A single histidine lies on a strand at one side of this binding site, while a lysine-rich stretch runs along another. The target was a bacterial DUF3124 domain-containing protein, and the binder was an antibody Fv. All structures and outcomes here are a model's predictions, plausible but never checked by experiment.

Target sequence: MFVFTIFLCITSDYAFSEVSLRKEQTVYVPAYPHVFMGPRGTVFDLTITLIVRNTDLKKPITVTSVEYYDTGGKLAKKFLASPLKLNPMASTHILITEKDSSGGIGANFIVRWKAETEVNAPIIESVMIGGRSGQGISFIGVGQEIKE

Starting design: VH: DVQLQESGPSLVKPSQTLSLTCSVTGDSVDLNAWSWIRKFPGNRLEYMGYVIDDENLYYNPSLKSRISITRDTSKNQYYLDLNSVTTEDTATYYCANKYLYYWGQGTLVTVSA VL: DIVLTQSPATLSVTPGNSVSLSCRASQSVELNLHWYQQKSHESPRLLIKYAQIRLSGIPSRFRGRGRGTRFRLSINSVETEDFGMYFCQQSQQEPWTFGGGTKLEIK

Backbone model:
């Protein structure tokens, strides 16, 4: 019994993901301009920050597009007029305010990036934050690599 | 601090093309979705359509054969062309973003012989 | 097409009193209903999005509620600056459509 417990801890170490090397990705990121709260499903408004983090210690990446889609899967906005270079360890963010937060609960970002050579894949996620009257909600929409 | 301003003729003859320009300041036409709305006499509003880019646009089916919405990113402007107008196209025309948060001042276009 | 029916067409009120404006959809629009104010010689102004979310800078006396086919805009203690036209608009289904409006006027 004690040996099985130690072995489970060893197998938990196997749950660490491998280093993800890529030259490019298309990444889907959930976005929540609002959620529902309470037994009547009252609307709770959220601020969204999309963050792209170059995790590579030595090599730059280029973010080629950031697109925002509504719940119906229709393009609502583009955020880059031109490709954006991120130096090693650099990051960039895009803030969605009430003026841009029209996508509904099923909104999302599509982020595309590339590099000249294989790099550590960037961390791409959204942060949703909302608060009223001393209560706060915060959570992360985790980016998911997709194939085009 | 986004501002929208309509410009174009206030009088158009039947069967001609109504052409309007929306000038945008404080945002890039290339980066947003932009629409046209019109308000008829009697306070009836109609969502005419929107443009994001050449592949992502929408026209109200009631206008589909007559309407074109285009953009010029170098001038930061977008345009409405409405072909073959009749007196029933007399309305105040507004430019706006797709989700109707920003509105222009509106321009009255009268269609008469 | 989804038809939005606003009632009443005209609503006369003494400043300080409260009112409720109605918008009914011909089929469910879920929460995809938005309220606009248009004062004389001005552009429409978005007040409430998604039936219930008041935008920044909109006074708290404006409150939206409803879901599905029946929606209301309440104005608690009407002020003289509140007089004008009020429109609802749905974004559930293209073509996006507007209600016929309610004129809020001084009694």
């Amino acid at each position: 019994m004690f040996v099985f417990t130690i072995f489970l801890c060893i197998t938990s170490d196997y749950a660490f993901s491998e280093v993800s090397l890529r030259k490019e990705q298309t990444v889907y990121v959930p976005a929540y301009p609002h959620v529902f709260m309470g037994p009547r499903g009252t609307v709770f408004d959220l601020t969204i920050t999309l963050i792209v983090r170059n995790t590579d210690l030595k090599k730059p990446i280029t973010v080629t597009s950031v697109e925002y889609y509504d719940t119906g899967g229709k393009l609502a906005k583009k955020f880059l007029a031109s490709p954006l270079k991120l130096n090693p360890m650099a990051s960039t963010h895009i803030l969605i305010t009430e003026k841009d937060s029209s996508g509904g609960i099923g909104a999302n970002f599509i982020v595309r990036w590339k590099a000249e050579t294989e790099v550590n894949a960037p961390i791409i996620e959204s942060v949703m934050i909302g608060g009223r009257s001393g209560q706060g909600i915060s959570f992360i929409g985790v980016g998911q690599e997709i194939k085009e | 601090d986004v501002q929208l301003q309509e410009s174009g003729p206030s009088l158009v003859k039947p069967s001609q093309t109504l052409s309007l320009t929306c000038s945008v300041t404080g945002d890039s036409v290339d980066l947003n979705a932009w629409s046209w709305i019109r308000k008829f006499p009697g306070n009836r509003l109609e969502y005419m359509g929107y443009v994001i880019d050449d592949e992502n646009l929408y026209y109200n089916p009631s206008l589909k054969s007559r309407i074109s919405i285009t953009r010029d990113t170098s001038k930061n402007q977008y345009y409405l062309d409405l072909n073959s107008v009749t007196t029933e196209d007399t309305a105040t025309y507004y430019c706006a973003n797709k989700y109707l948060y920003y509105w222009g001042q509106g321009t009255l276009v009268t269609v008469s012989a | 097409d989804i038809v939005l029916t606003q009632s009443p067409a005209t609503l006369s009120v003494t400043p300080g009193n409260s009112v409720s404006l109605s918008c009914r959809a011909s089929q469910s629009v879920e929460l995809n209903l938005h309220w606009y104010q248009q004062k004389s010689h001005e552009s429409p102004r978005l007040l409430i999005k998604y039936a219930q979310i008041r935008l920044s800078g909109i006074p708290s006396r404006f409150r939206g509620r409803g879901r599905g086919t029946r929606f209301r805009l309440s104005i608690n203690s009407v002020e003289t600056e509140d007089f004008g036209m009020y429109f609802c608009q749905q974004s559930q289904q293209e073509p996006w459509t507007f209600g016929g409006g309610t004129k809020l006027e001084i009694k």

Binder residues carry the prefix H: or L: for the heavy or light chain, and target residues carry none. Numbering is sequential along each chain. Each mutant was compared with the working design, the best one up to that point.

## Mutant 1: H:Y50E and H:D53Q

In CDR-H2, H:Tyr50 grazed Lys74 and H:Asp53 formed a salt bridge with Lys78. With both substitutions, predicted affinity fell sharply, and the starting design was kept. The model could not place the antibody reliably. Losing an aromatic ring or a charge pair might have been responsible, but the two effects were not separated.

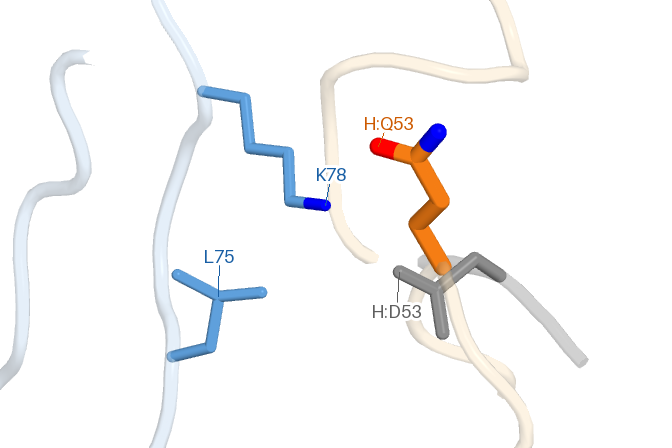
H:D53Q is shown near Leu75 and Lys78, with the old side chain gray, the new one orange and target residues blue. Throughout, dashed lines are the polar contacts of just the one model drawn; a bond that most other predictions lack is treated as absent in the text.

## Mutant 2: H:Y102F and L:I53P

H:Tyr102 in CDR-H3 brushed Lys99, while L:Ile53 in CDR-L2 lay against His34, Val43 and Asp45. The pair was classified as affinity-neutral in the prediction and was not retained. H:Phe102 packed against Lys99, and L:Pro53 kept Val43 and Asp45 but lost His34. Small gains and losses may have cancelled.

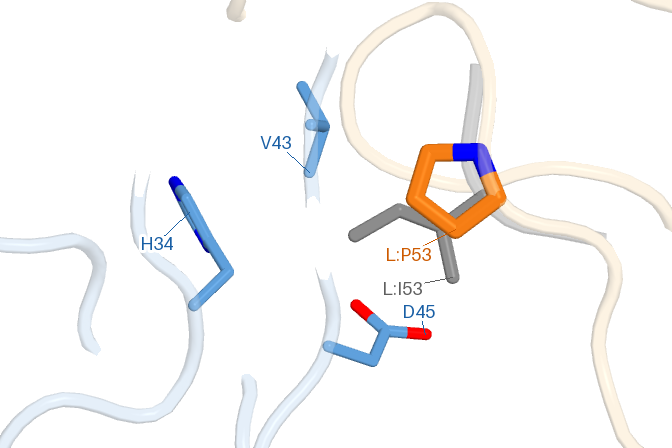
L:I53P is shown with His34, Val43 and Asp45.

## Mutant 3: H:A33F, H:I52W and L:Y50V

H:Ala33 in CDR-H1 scarcely reached Ala76, and H:Ile52 in CDR-H2 rested on Leu75. L:Tyr50 in CDR-L2 packed against His34 and Ser102 and hydrogen-bonded to the Ser102 backbone. Applied together, the substitutions were predicted to be detrimental to binding and were discarded.

H:Phe33 covered Leu75 and Ala76, and H:Trp52 reached Lys77 and Lys78, but L:Val50 only skimmed His34. The H:Asp53 salt bridge and a hydrogen bond from H:Tyr99 to Asp70 also disappeared. The added packing probably failed to repay these losses.

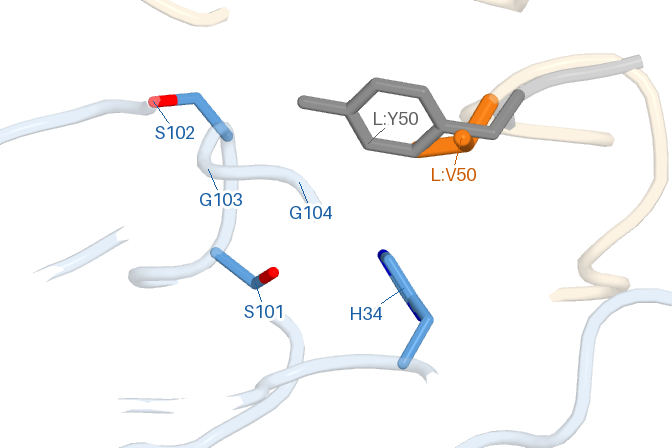
L:Y50V is shown with His34 and the loop from Ser101 to Gly104.

## Mutant 4: H:L31S, H:I52F and H:D54E

H:Leu31 in CDR-H1 made a backbone-to-backbone hydrogen bond with Lys78 and packed against Lys78 and Ala81. H:Ile52 touched Leu75, and H:Asp54 had no stable partner. With these three changes, affinity was expected to increase, and the mutant became the working design.

H:Phe52 spanned Leu75 through Lys78, H:Ser31 kept just the backbone bond, and H:Glu54 remained unengaged. H:Asp53 lost its salt bridge, but framework H:Arg71 also no longer sat near the like-charged Lys78. A ring can lie along the hydrocarbon part of lysine side chains, making H:Phe52 a plausible, though not isolated, source of the gain.

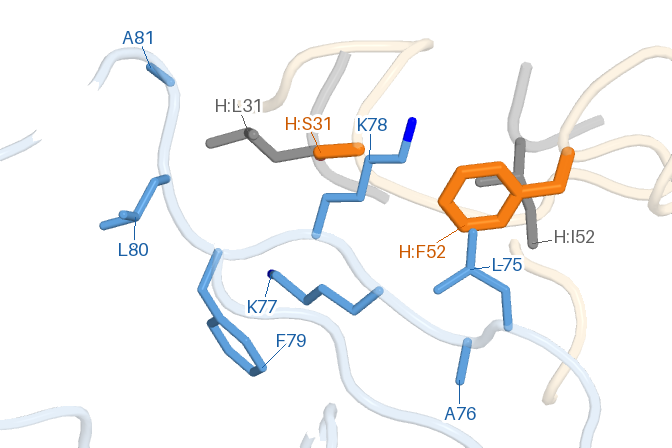
H:L31S and H:I52F are shown along the stretch from Leu75 to Ala81.

## Mutant 5: H:S31Q and H:K98T

H:Ser31 held the Lys78 backbone, and H:Lys98 in CDR-H3 formed a salt bridge with Asp70. The predicted classification was affinity-neutral, so the working design stood. H:Gln31 kept the backbone bond, added hydrogen bonds to the Lys78 and Phe79 backbones, and packed against Lys78 and Ala81. H:Thr98 merely grazed Lys74, and the lost salt bridge may have offset those gains.

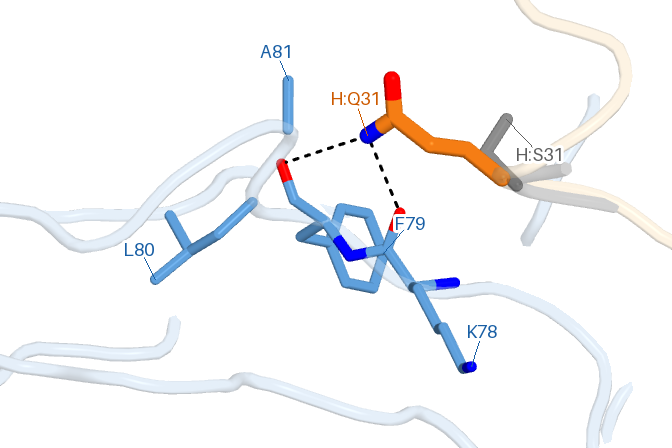
H:S31Q is shown with Lys78, Phe79, Leu80 and Ala81.

## Mutant 6: L:K49W and L:S56D

Framework L:Lys49 hydrogen-bonded to Ser101 and the Glu98 backbone. L:Ser56 in CDR-L2 bonded to Glu98 through both backbone and side chain. Applied to this binder, the pair was predicted to be severely detrimental and was rejected. No dependable complex emerged. Tryptophan may have crowded a polar contact, and aspartate may have repelled Glu98.

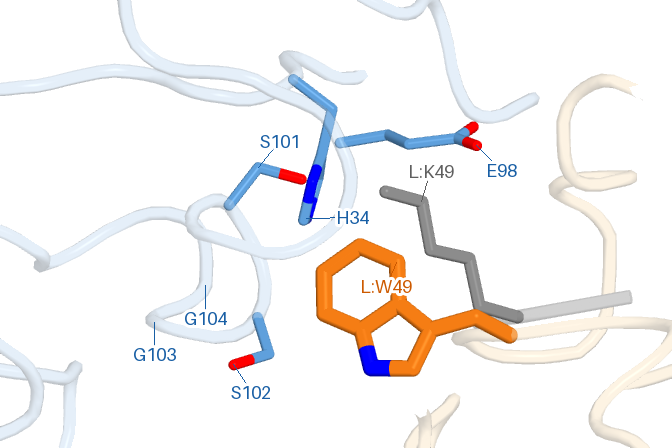
L:K49W is shown with His34, Glu98 and Ser101 through Gly104.

## Mutant 7: H:S31P and H:F52W

H:Ser31 supplied the backbone bond to Lys78, and H:Phe52 covered Leu75 through Lys78. On replacing both, expected affinity dropped steeply, and neither change was kept. The binding arrangement became uncertain. Proline restricts the backbone and lacks an amide hydrogen, so it could have upset the pairing with Lys78. Tryptophan had still allowed docking in mutant 3, though among different neighbors.

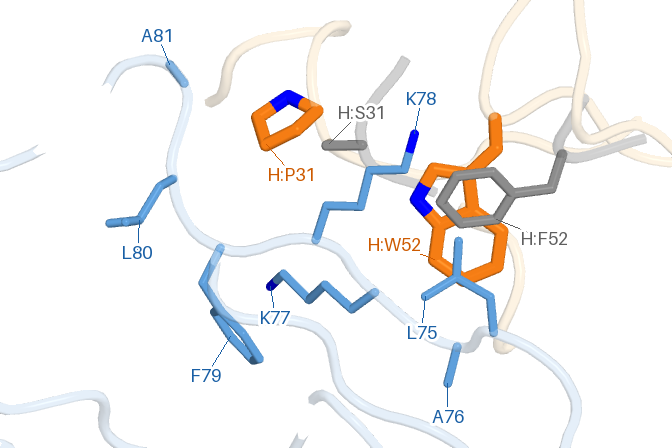
H:F52W and H:S31P are shown beside Leu75 through Ala81.

## Mutant 8: H:S31L and H:N56F

H:Ser31 contacted only the Lys78 backbone, and H:Asn56 in CDR-H2 lightly touched Leu75. The model classified this mutant as affinity-enhancing, and it became the working design. The restored H:Leu31 kept the backbone bond and again packed against Lys78 and Ala81, while H:Phe56 met Tyr69, Lys74 and Leu75. Both probably buried more nonpolar surface, although their shares were unknown.

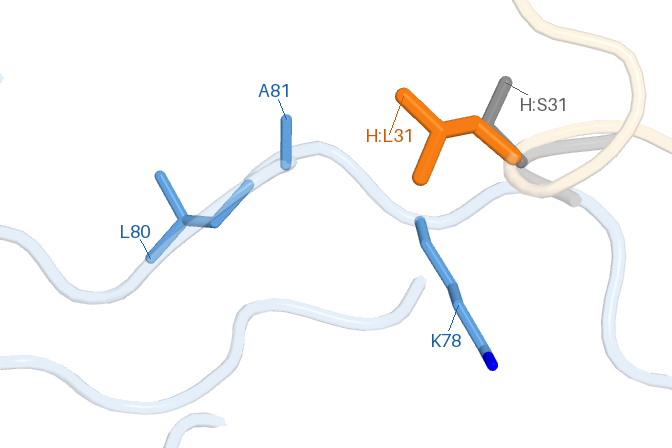
H:S31L is shown with Lys78, Leu80 and Ala81.

## Mutant 9: H:L31V, H:F52I and L:I53H

H:Leu31 engaged Lys78 and Ala81, H:Phe52 lay along Leu75 through Lys78, and L:Ile53 now touched Val43 and Asp45. Together, the substitutions were predicted to harm binding greatly and were set aside. With no credible placement, contacts could not explain the result. Isoleucine at H:52 had allowed the starting design to dock, so it was unlikely to be the whole cause.

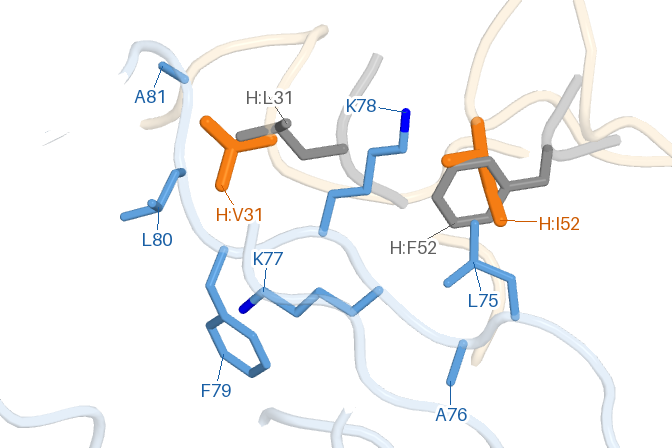
H:L31V and H:F52I are shown with Leu75 through Ala81.

## Mutant 10: H:L31D and L:I53Q

H:Leu31 bonded to the Lys78 backbone and leaned on Lys78 and Ala81, while L:Ile53 covered Val43 and Asp45. With both exchanged, affinity was predicted to decrease greatly, and the working design remained. The model found no convincing fit. Despite the nearby lysines, aspartate may have been costly to bury, or glutamine may have suited Val43 poorly.

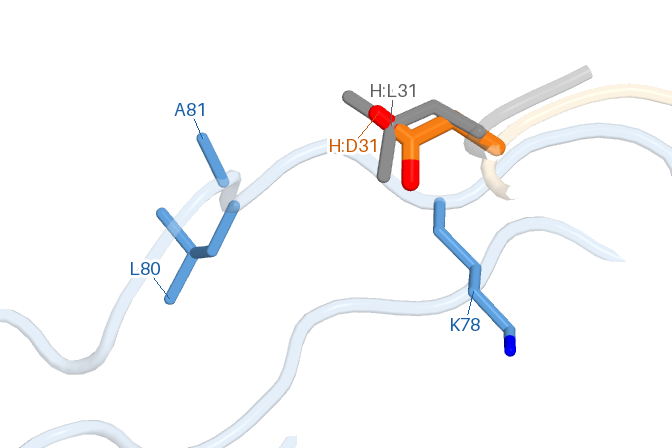
H:L31D is shown near Lys78, Leu80 and Ala81.

## Mutant 11: H:Y50F and L:I53L

H:Tyr50 made only a glancing contact with Lys74, and L:Ile53 rested on Val43 and Asp45. The computed classification was affinity-reducing, and the pair was dropped. H:Phe50 had no steady partner, yet L:Leu53 added His34 and L:Glu94 gained a salt bridge with Lys74. These contacts did not account for the decline.

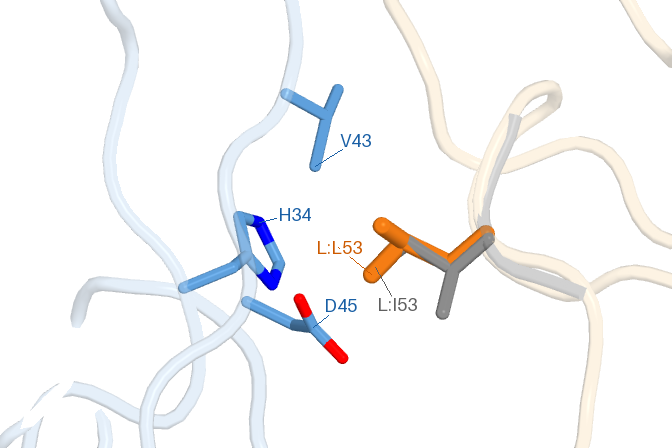
L:I53L is shown with His34, Val43 and Asp45.

## Mutant 12: H:Y99F and L:L31M

H:Tyr99 in CDR-H3 hydrogen-bonded to Asp70 and packed against Ala76 and Ser102. L:Leu31 in CDR-L1 touched Phe36 and Val43. Applied to this binder, the pair was predicted to be neutral and was not adopted. H:Phe99 lost the hydrogen bond but added Asp100 and Gly103, while L:Met31 kept both partners. The extra packing, with a new backbone bond between H:Ala33 and Ala76, may have compensated for the missing hydroxyl.

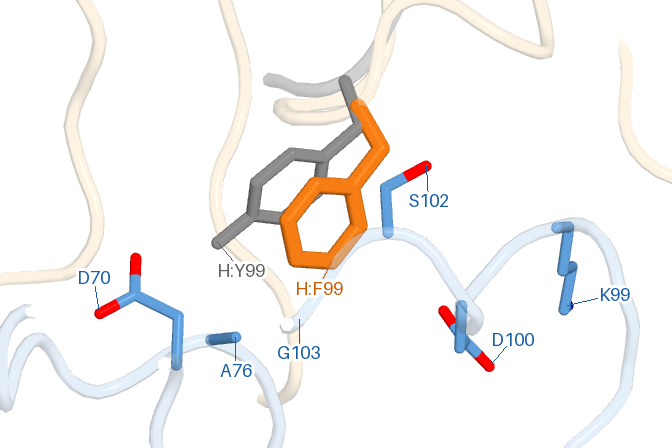
H:Y99F is shown with Asp70, Ala76, Lys99, Asp100, Ser102 and Gly103.

## Mutant 13: H:Y50I, H:F52M and H:Y101W

H:Tyr50 brushed Lys74, H:Phe52 spanned Leu75 through Lys78, and H:Tyr101 in CDR-H3 packed against Lys99. With all three replaced, modelled affinity fell heavily, and the working design was kept. No trustworthy complex was obtained. Removing two rings from CDR-H2 may have spoiled its fit, though the bulkier tryptophan could also have interfered.

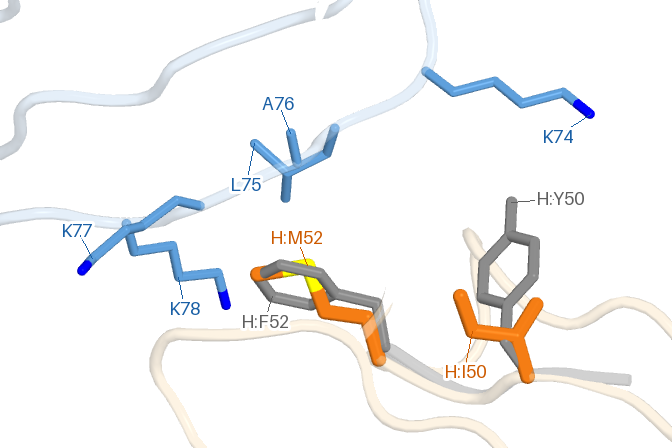
H:F52M and H:Y50I are shown beside Lys74 through Lys78.

## Mutant 14: L:L31Y and L:I53L

L:Leu31 lay against Phe36 and Val43, and L:Ile53 against Val43 and Asp45. This pair was classified as affinity-enhancing by prediction and was carried forward. L:Tyr31 hydrogen-bonded to His34 and packed against His34 and Phe36, while L:Leu53 added His34 to the existing contacts. Tyrosine offers both a ring and a hydroxyl, which likely suited the aromatic, polar histidine. Leucine's presence here also hinted that H:Y50F had been the liability in mutant 11.

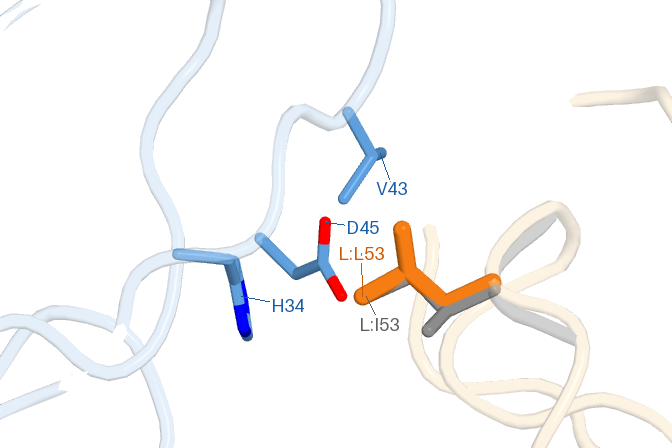
L:I53L is shown beside His34, Val43 and Asp45.

## The resulting design

Mutant 14 was the best overall, with a confidently modelled interface and much stronger predicted binding than the start. It carried H:I52F, H:D54E, H:N56F, L:L31Y and L:I53L.

Final design: VH: DVQLQESGPSLVKPSQTLSLTCSVTGDSVDLNAWSWIRKFPGNRLEYMGYVFDEEFLYYNPSLKSRISITRDTSKNQYYLDLNSVTTEDTATYYCANKYLYYWGQGTLVTVSA VL: DIVLTQSPATLSVTPGNSVSLSCRASQSVEYNLHWYQQKSHESPRLLIKYAQLRLSGIPSRFRGRGRGTRFRLSINSVETEDFGMYFCQQSQQEPWTFGGGTKLEIK

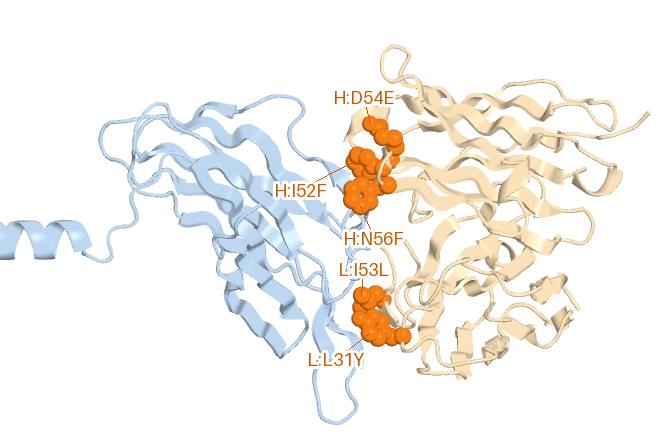
The whole final complex is shown with the target pale blue, the binder pale orange and side chains differing from the start as orange spheres.

## What the target wanted

Along Lys74 to Ala81, the predictions favored nonpolar packing by phenylalanines at H:52 and H:56 and leucine at H:31, together with the backbone bond to Lys78. Around His34, Phe36 and Val43, they favored tyrosines at L:31 and L:50 and leucine at L:53. The acidic residues took polar partners: H:Lys98 and H:Tyr99 for Asp70, and L:Lys49 and L:Ser56 for Glu98.

Because substitutions always came in groups, the warnings were tentative. The predictions argued against replacing H:Tyr50 or L:Tyr50, against proline, valine or aspartate at H:31, and against histidine or glutamine at L:53. They also disfavored adding bulk and negative charge opposite Glu98.